Scientist: The target is the PB1 domain of mouse neutrophil cytosol factor 4: TNWLRCYFYEDTGKTIKDIAVEEDLSSTPLFKDLLALMRREFQREDIALSYQDAEGDLVRLLSDEDVGLMVKQARGLPSQKRLFPWKLHVTQK

The starting binder is: SLTVREILERNIDYVVREVRRHFGDDYSYVSVKQVFILALVRNGVPLDEIYSEEEDKRILFEYTMEVLRRLQ

Predicted starting complex, target first:
């Protein structure tokens, strides 16, 4: 089982939710599929997704290429076991 | 083969256009850096080099600031 850690930002504070992902995130997902998953998990349509790059900057996910960089960064770790969990930052628009 | 500097130089106009297209006037330093990193990766620069090599980071910072200047 692969785990995706999501940091969801609300007006009342930050919530951490770990989502078990069985199949679609074992490879590089399409941006629209990742966004649809997050919309379902948080029951909100008006969300933006970001990840933290290797320098600590929050980078918006806007395309399949952005998702690819996020995955590639995770796979660049010394251990293949470090590919997961991916950390997503979810904000309301 | 192209160096990091040559890749960034050749992509200045592309990065300006992409940042304006995606962010309009709501761009930031990170917006510009991200589009340049995509250009580097497309041109075969290893992602781990982009984040670890001090010279590449310095050059990337230089070009990111140049594009921010142009976007004003």
């Amino acid at each position: 089982t692969n785990w995706l850690r999501c940091y969801f930002y609300e007006d009342t504070g930050k919530t951490i939710k770990d989502i078990a992902v069985e199949e679609d995130l074992s490879s590089t997902p399409l941006f629209k599929d990742l966004l649809a998953l997050m919309r379902r998990e948080f029951q909100r349509e008006d969300i933006a997704l970001s990840y933290q790059d290797a320098e600590g900057d929050l980078v918006r996910l806007l395309s399949d290429e952005d998702v690819g960089l996020m995955v590639k960064q995770a796979r660049g770790l010394p251990s293949q076991k470090r590919l997961f969990p991916w950390k997503l930052h979810v904000t309301q628009k | 083969s192209l160096t990091v500097r040559e890749i960034l130089e050749r992509n200045i106009d592309y990065v300006v256009r992409e940042v304006r297209r995606h962010f309009g006037d709501d761009y930031s330093y990170v917006s510009v850096k991200q589009v340049f990193i995509l250009a580097l990766v497309r041109n075969g620069v290893p992602l781990d080099e982009i984040y670890s090599e001090e010279e590449d980071k310095r050059i990337l910072f230089e070009y990111t600031m140049e594009v921010l200047r142009r976007l004003q």

Colleague: Every structure and effect described here is computed by a prediction model, not measured.

Scientist: The first variant has lysine in place of Leu38, which rests against target Glu65 and Leu69 from the binder's helix 2. Does it bind less well than the starting design?

Colleague: No, it is predicted to bind better. Lys38 keeps both contacts and adds a salt bridge to target Asp66, so positive charge probably suits this acidic patch. This becomes the parent sequence, the base for further substitutions until something improves on it.

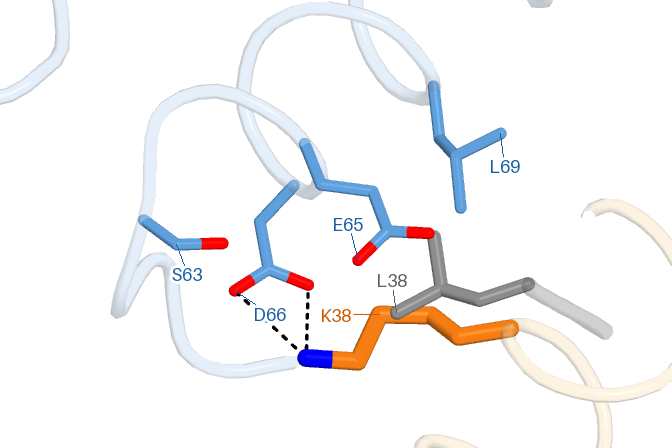
Lysine (orange) in place of Leu38 (gray), with target Glu65, Asp66 and Leu69 (blue). Only one of the repeated predictions is pictured each time, with dashes for its possible hydrogen bonds; only those that persist from model to model count as bonds in the text.

Scientist: Take glutamate in place of Tyr14, asparagine in place of His22 and alanine in place of Gln34. In helix 1, Tyr14 lacks steady contact and His22 touches target Leu62. Gln34, in helix 2, touches target Val59 and hydrogen-bonds to Asp66 and the Arg60 backbone. Would binding remain the same?

Colleague: Yes, roughly, in the prediction, so the parent stays. Asn22 still meets target Leu62, while Ala34 loses both hydrogen bonds and only grazes Val59. The contacts don't explain why this costs so little.

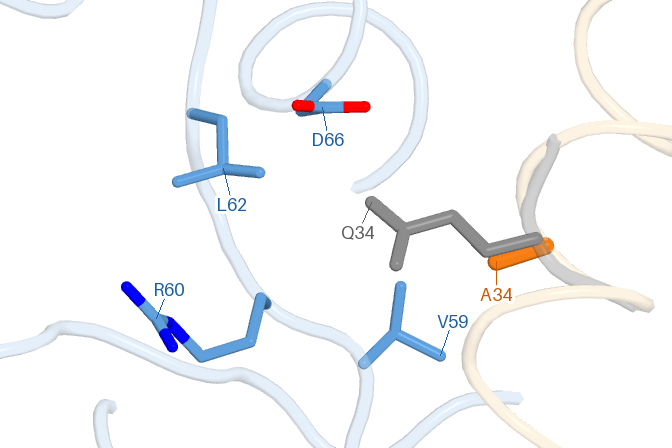
Alanine in place of Gln34, with target Val59, Arg60 and Asp66.

Scientist: Helix 2's Lys33 forms salt bridges with target Asp53, Glu55 and Asp57, and Lys38 with target Asp66. Helix 3's Leu47 touches target Lys72. Weaker or stronger: valine in place of Lys33, with tyrosines in place of Lys38 and Leu47?

Colleague: Far weaker, by prediction, with no reliable placement on the target. Removing two positive charges facing acidic residues is a plausible cause.

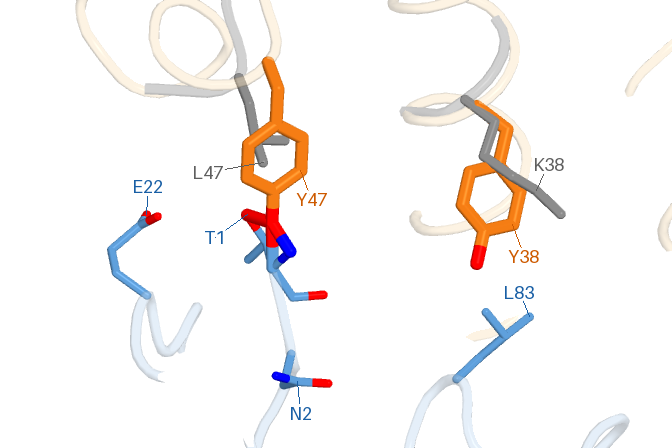
Tyrosines in place of Leu47 and Lys38, parent overlaid on the new pose, with target Glu22 and Leu83.

Scientist: With alanine in place of Phe23, a helix 1 contact for target Leu62, plus arginine and leucine in place of the salt-bridging Lys33 and hydrogen-bonding Gln34, would you call the binder stronger or weaker?

Colleague: Much weaker in the model, with an uncertain pose. Arginine preserves the charge, but the three effects can't be separated.

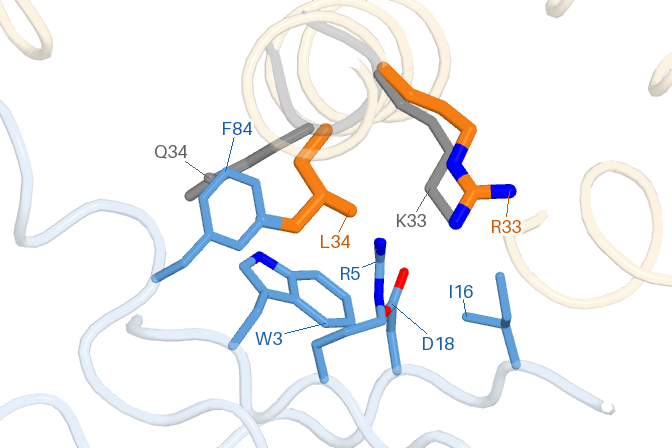
Leucine and arginine in place of Gln34 and Lys33, parent overlaid on the new pose, with target Trp3, Arg5 and Asp18.

Scientist: Consider glutamate in place of Tyr14, serine in place of Gln34, glutamine in place of Leu47 and lysine in place of helix 3's Ser52. Only Gln34 and Leu47 have steady partners, including target Arg60 and Lys72 respectively. Does it attach better?

Colleague: No, predicted attachment is far poorer, and no convincing complex emerges. Serine may be too short for glutamine's hydrogen bonds, though alanine's earlier tolerance suggests other substitutions contribute.

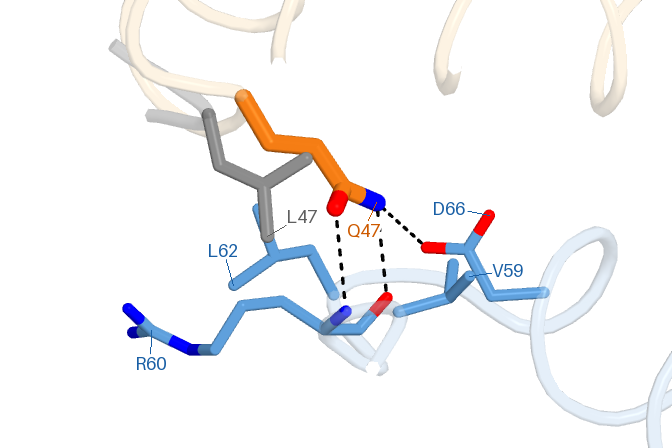
Glutamine in place of Leu47, parent overlaid on the new pose, with target Val59, Arg60 and Leu62.

Scientist: What would you expect from threonine in place of Val30, in helix 2 against target Asp57 and Val59?

Colleague: Expect roughly unchanged binding, so it isn't kept. Threonine holds both contacts, probably because its shape resembles valine's, although Gln34 loses its hydrogen bond to target Asp66.

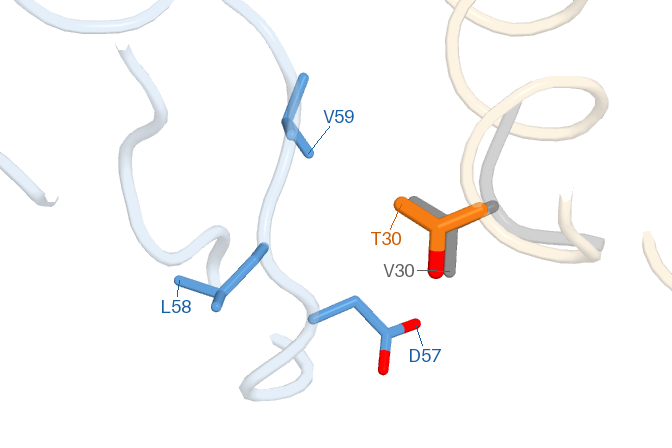
Threonine in place of Val30, with target Asp57, Leu58 and Val59.

Scientist: This variant has glycine in place of Asp25, a noncontacting loop residue, and isoleucine, serine and arginine in place of Val30, Gln34 and Lys38, whose target contacts run from Asp57 to Leu69. Does it bind less well?

Colleague: Yes, far less well by prediction, without a dependable pose. Reshaping three successive turns of the contact helix may spoil its fit.

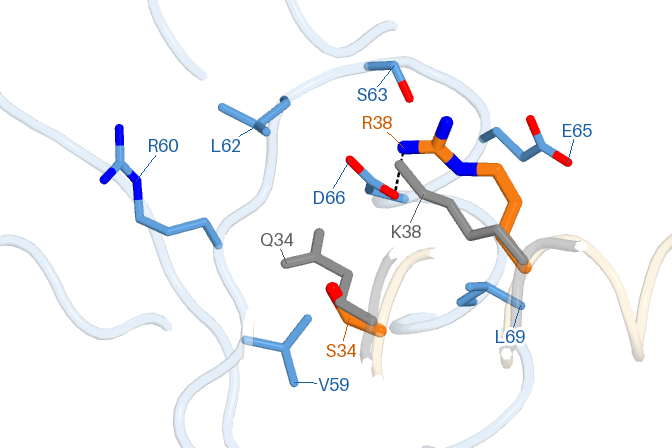
Arginine and serine in place of Lys38 and Gln34, with target Arg60, Glu65 and Asp66.

Scientist: Val35 and Ile37 in helix 2 and Asp56 in helix 4 have no steady target partners. With phenylalanine, valine and tyrosine in their respective places, would binding remain the same?

Colleague: No, predicted binding increases, and this becomes the parent sequence. Phe35 settles against target Leu62, while Leu47's contact with target Lys72 and hydrogen bonds to target Asp53 and Asp66 disappear. Covering the hydrophobic leucine may explain the gain, though Phe35 isn't tested alone.

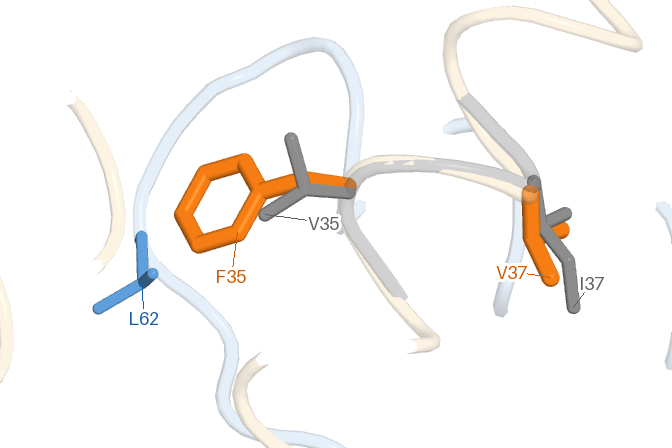
Phenylalanine and valine in place of Val35 and Ile37, with target Leu62.

Scientist: Weaker or stronger: arginine in place of loop residue Asp26, with histidine and valine in place of helix 4's Phe61 and Thr64? None of the originals steadily touches the target.

Colleague: Far weaker, as modelled, with no trustworthy docking. The contacts offer no explanation.

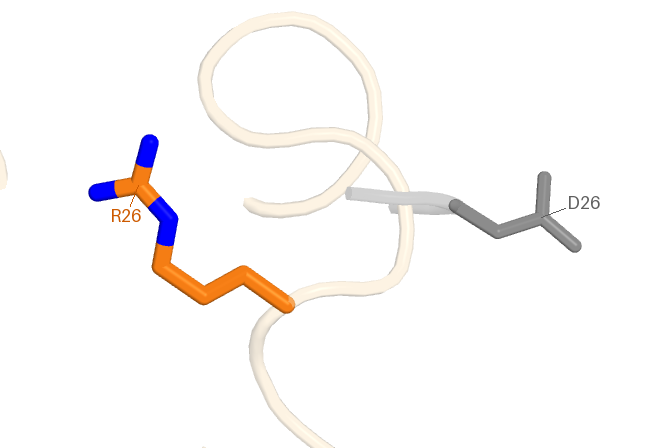
Arginine in place of Asp26, parent overlaid on the new pose, with no target residue nearby.

Scientist: Gln34 holds the target's Arg60 backbone, helix 3's Tyr51 lies across target Asp53, Ala54 and Glu55, and helix 4's Glu62 has no steady partner. With serine, arginine and aspartate in their respective places, is the binder stronger or weaker?

Colleague: Much weaker in the prediction, and its position is unresolved. Losing a hydrogen bond and a broad aromatic contact together may be too costly.

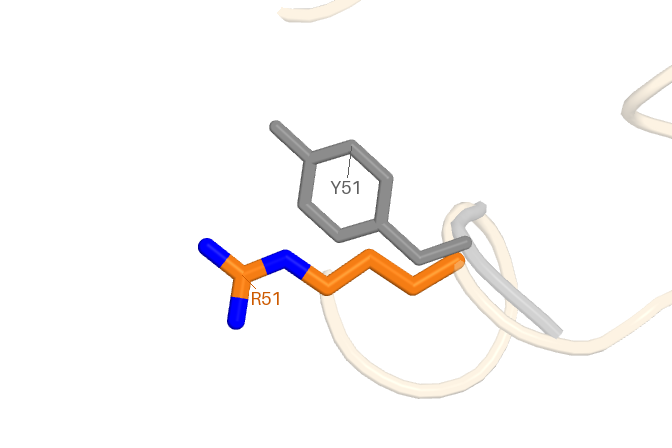
Arginine in place of binder Tyr51, parent overlaid on the new pose, with no target residue nearby.

Scientist: Put arginine and asparagine in place of loop residues Asp26 and Glu53, and valine and glutamate in place of helix 4's Thr64 and Met65, all without steady contacts. Can you say whether it attaches better?

Colleague: Yes, slightly better by prediction, making this the parent sequence. None gains a lasting contact, so the reason is unclear. Arg26 and Val64 evidently aren't always harmful.

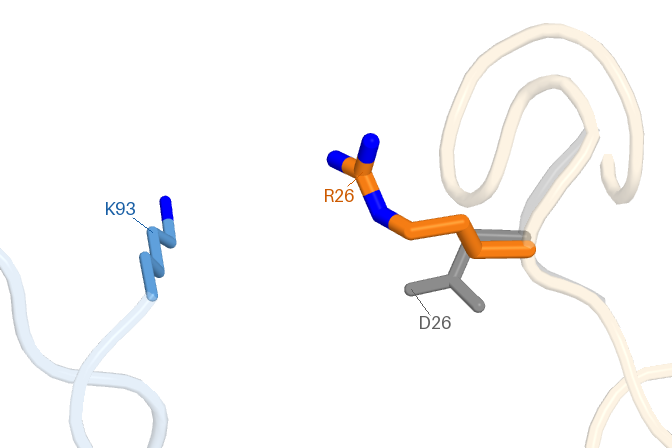
Arginine in place of Asp26, with target Lys93.

Scientist: Phe23 now touches target Arg60 and Leu62, Gln34 holds target Arg60, and helix 2's Val41 meets target Leu69. What would you expect with lysine, valine and tyrosine in their respective places?

Colleague: Expect much weaker binding. Tyr41 keeps target Leu69 and hydrogen-bonds to Lys72, but Val34 loses the backbone bond, and His22, Lys23 and Phe35 all lack contact with target Leu62. Those losses probably outweigh the gains.

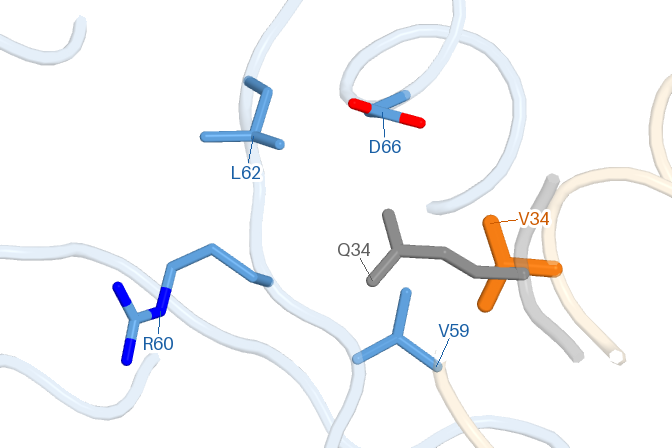
Valine in place of Gln34, with target Val59, Arg60 and Leu62.

Scientist: Take threonine in place of Val30, beside target Asp57 and Val59, with glutamate and alanine in place of the noncontacting Asp48 and Val67, in helices 3 and 4. Does this variant bind less well?

Colleague: No, about as well in the model, so the parent stays. Thr30 again preserves valine's contacts, and Glu48 merely brushes target Lys72.

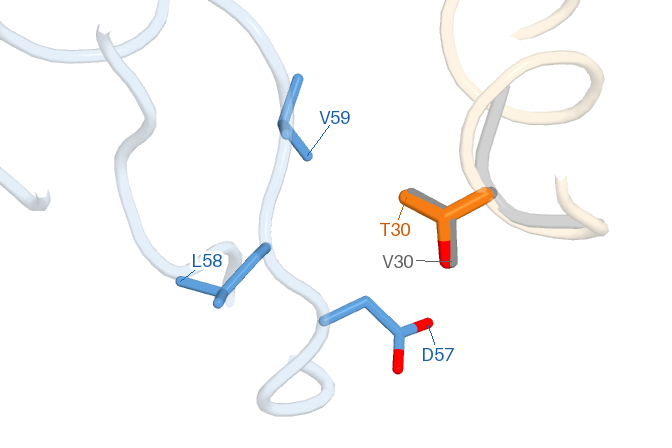
Threonine in place of Val30, with target Asp57 and Val59.

Scientist: Would binding remain the same with tyrosine, isoleucine and asparagine in place of Val30, Gln34 and Lys38, whose partners include target Val59, Arg60 and Asp66?

Colleague: No, predicted binding falls sharply, leaving no credible arrangement. Tyrosine may crowd a small site while the other substitutions remove a hydrogen bond and a salt bridge.

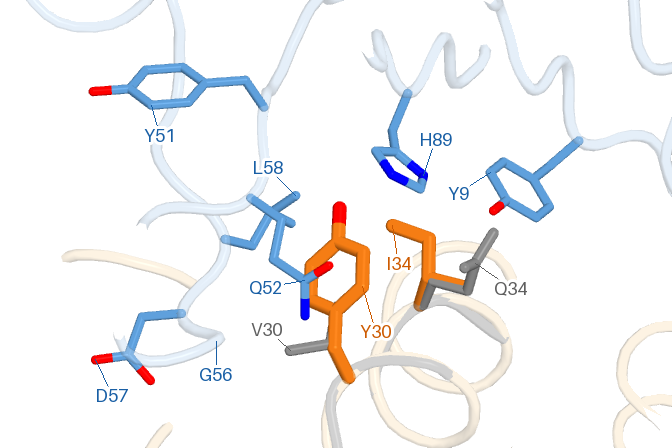
Tyrosine and isoleucine in place of Val30 and Gln34, parent overlaid on the new pose, with target Asp57 and Leu58.

Scientist: At those same contacts, weaker or stronger: threonine in place of Val30, alanine in place of Gln34 and arginine in place of Lys38?

Colleague: Weaker, as computed. Thr30 keeps its contacts, and Arg38 both pairs with target Asp66 and reaches the Arg60 backbone. However, Ala34 scarcely meets target Val59 and Phe23 loses target Leu62, so poorer packing may be responsible.

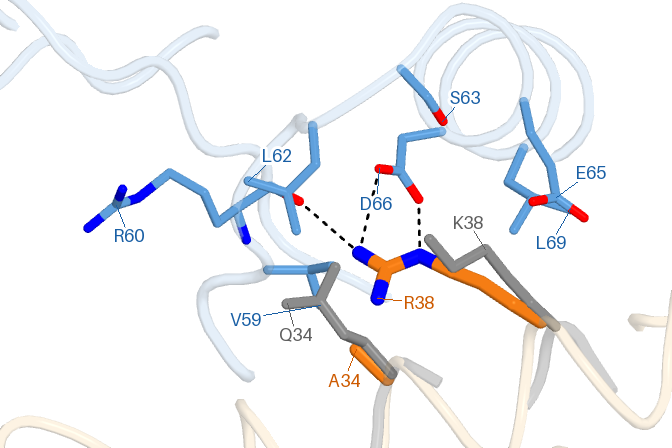
Arginine and alanine in place of Lys38 and Gln34, with target Val59, Arg60 and Asp66.

Scientist: Restore leucine in place of Lys38, which meets target Glu65 and Asp66, and put lysine and histidine in place of the noncontacting Ile12, in helix 1, and Phe61. Would you call that stronger or weaker?

Colleague: Neither; predicted binding is comparable, and the parent stays. Leu38 trades the salt bridge for contact with target Leu69, so lysine's earlier advantage may depend on the surrounding sequence.

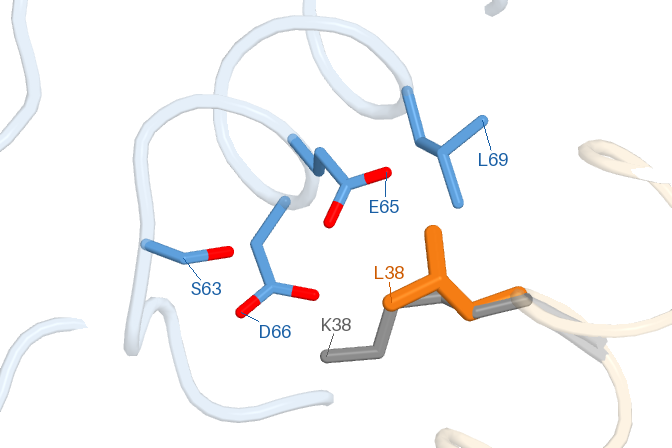
Leucine in place of Lys38, with target Glu65, Asp66 and Leu69.

Scientist: Lys33 bridges three target acids, Gln34 holds target Arg60, and helix 4's Lys57 skims target Glu55. With serine, tyrosine and asparagine in their respective places, does the binder attach better?

Colleague: No, far less well in the model, which cannot place it reliably. Lost charge pairing and a bulky ring near the target backbone are plausible causes.

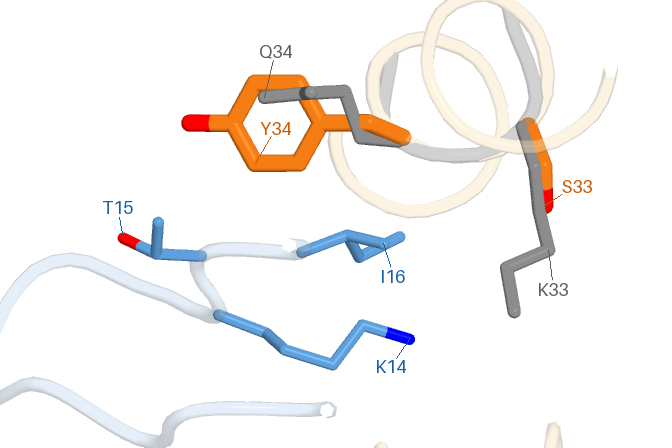
Tyrosine and serine in place of Gln34 and Lys33, parent overlaid on the new pose, with target Lys14, Thr15 and Ile16.

Scientist: What would you expect from serine, glutamate, histidine and arginine in place of the binder's loop residue Thr3 and helical Tyr14, Phe61 and Glu65, none a steady contact?

Colleague: Expect little change, probably because the replacements also stay off the interface. The parent is retained.

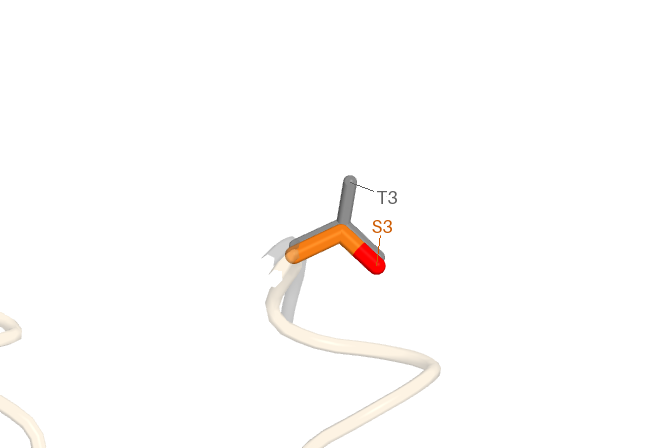
Serine in place of Thr3, with no target residue nearby.

Scientist: His22, Val30 and Val41 touch target Leu62, Val59 and Leu69 respectively. Does the variant with arginine, leucine and aspartate in their places bind less well?

Colleague: Yes, far less well by prediction, with no settled pose. A charged aspartate against target Leu69 may be unfavorable, though its effect isn't isolated.

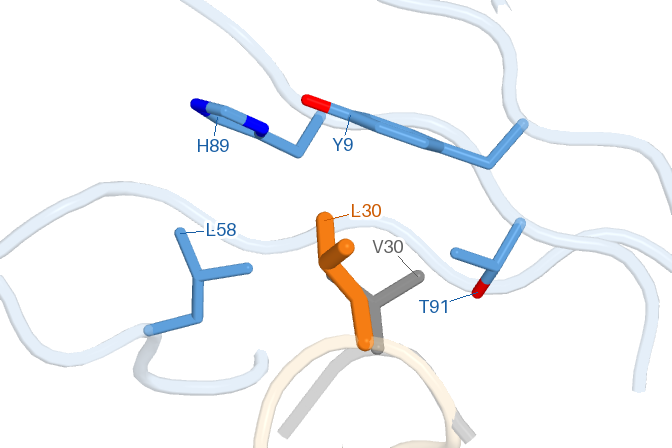
Leucine in place of Val30, parent overlaid on the new pose, with target Tyr9, Leu58 and His89.

Scientist: Which design is best overall?

Colleague: The one carrying Arg26, Phe35, Val37, Lys38, Asn53, Tyr56, Val64 and Glu65. It has a confidently modelled interface and is predicted to bind far better than the start: SLTVREILERNIDYVVREVRRHFGDRYSYVSVKQFFVKALVRNGVPLDEIYSNEEYKRILFEYVEEVLRRLQ

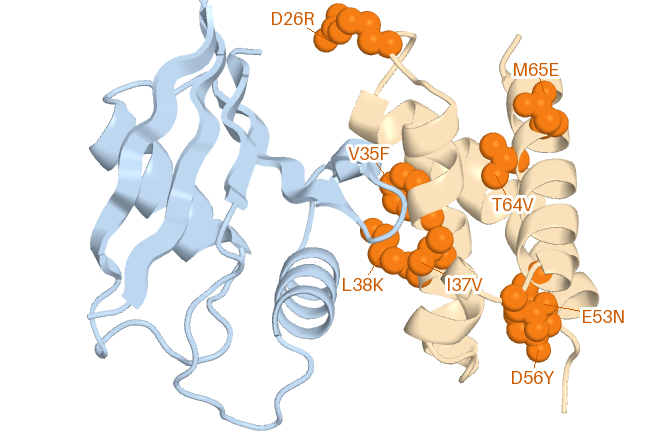
The final complex, with the target pale blue, the binder pale orange and substituted side chains as orange spheres.

Scientist: What does this target want from a binder?

Colleague: The predictions favor positive charges along helix 2: Lys33 for target Asp53, Glu55 and Asp57, Arg42 for target Glu65, and Lys38 for target Asp66, although leucine can serve at 38. They favor rings around target Leu62, supplied by His22, Phe23 and Phe35, and Tyr51 across target Asp53 to Glu55. Compact side chains suit position 30, where valine or threonine meets target Val59, and position 41, where valine meets target Leu69. Gln34 supplies a hydrogen bond to the target's Arg60 backbone.

They discourage removing Lys33, uncovering target Leu62, enlarging Val30, making position 41 bulky or acidic, and usually replacing Gln34. Each of those warnings is inferred from variants with several substitutions.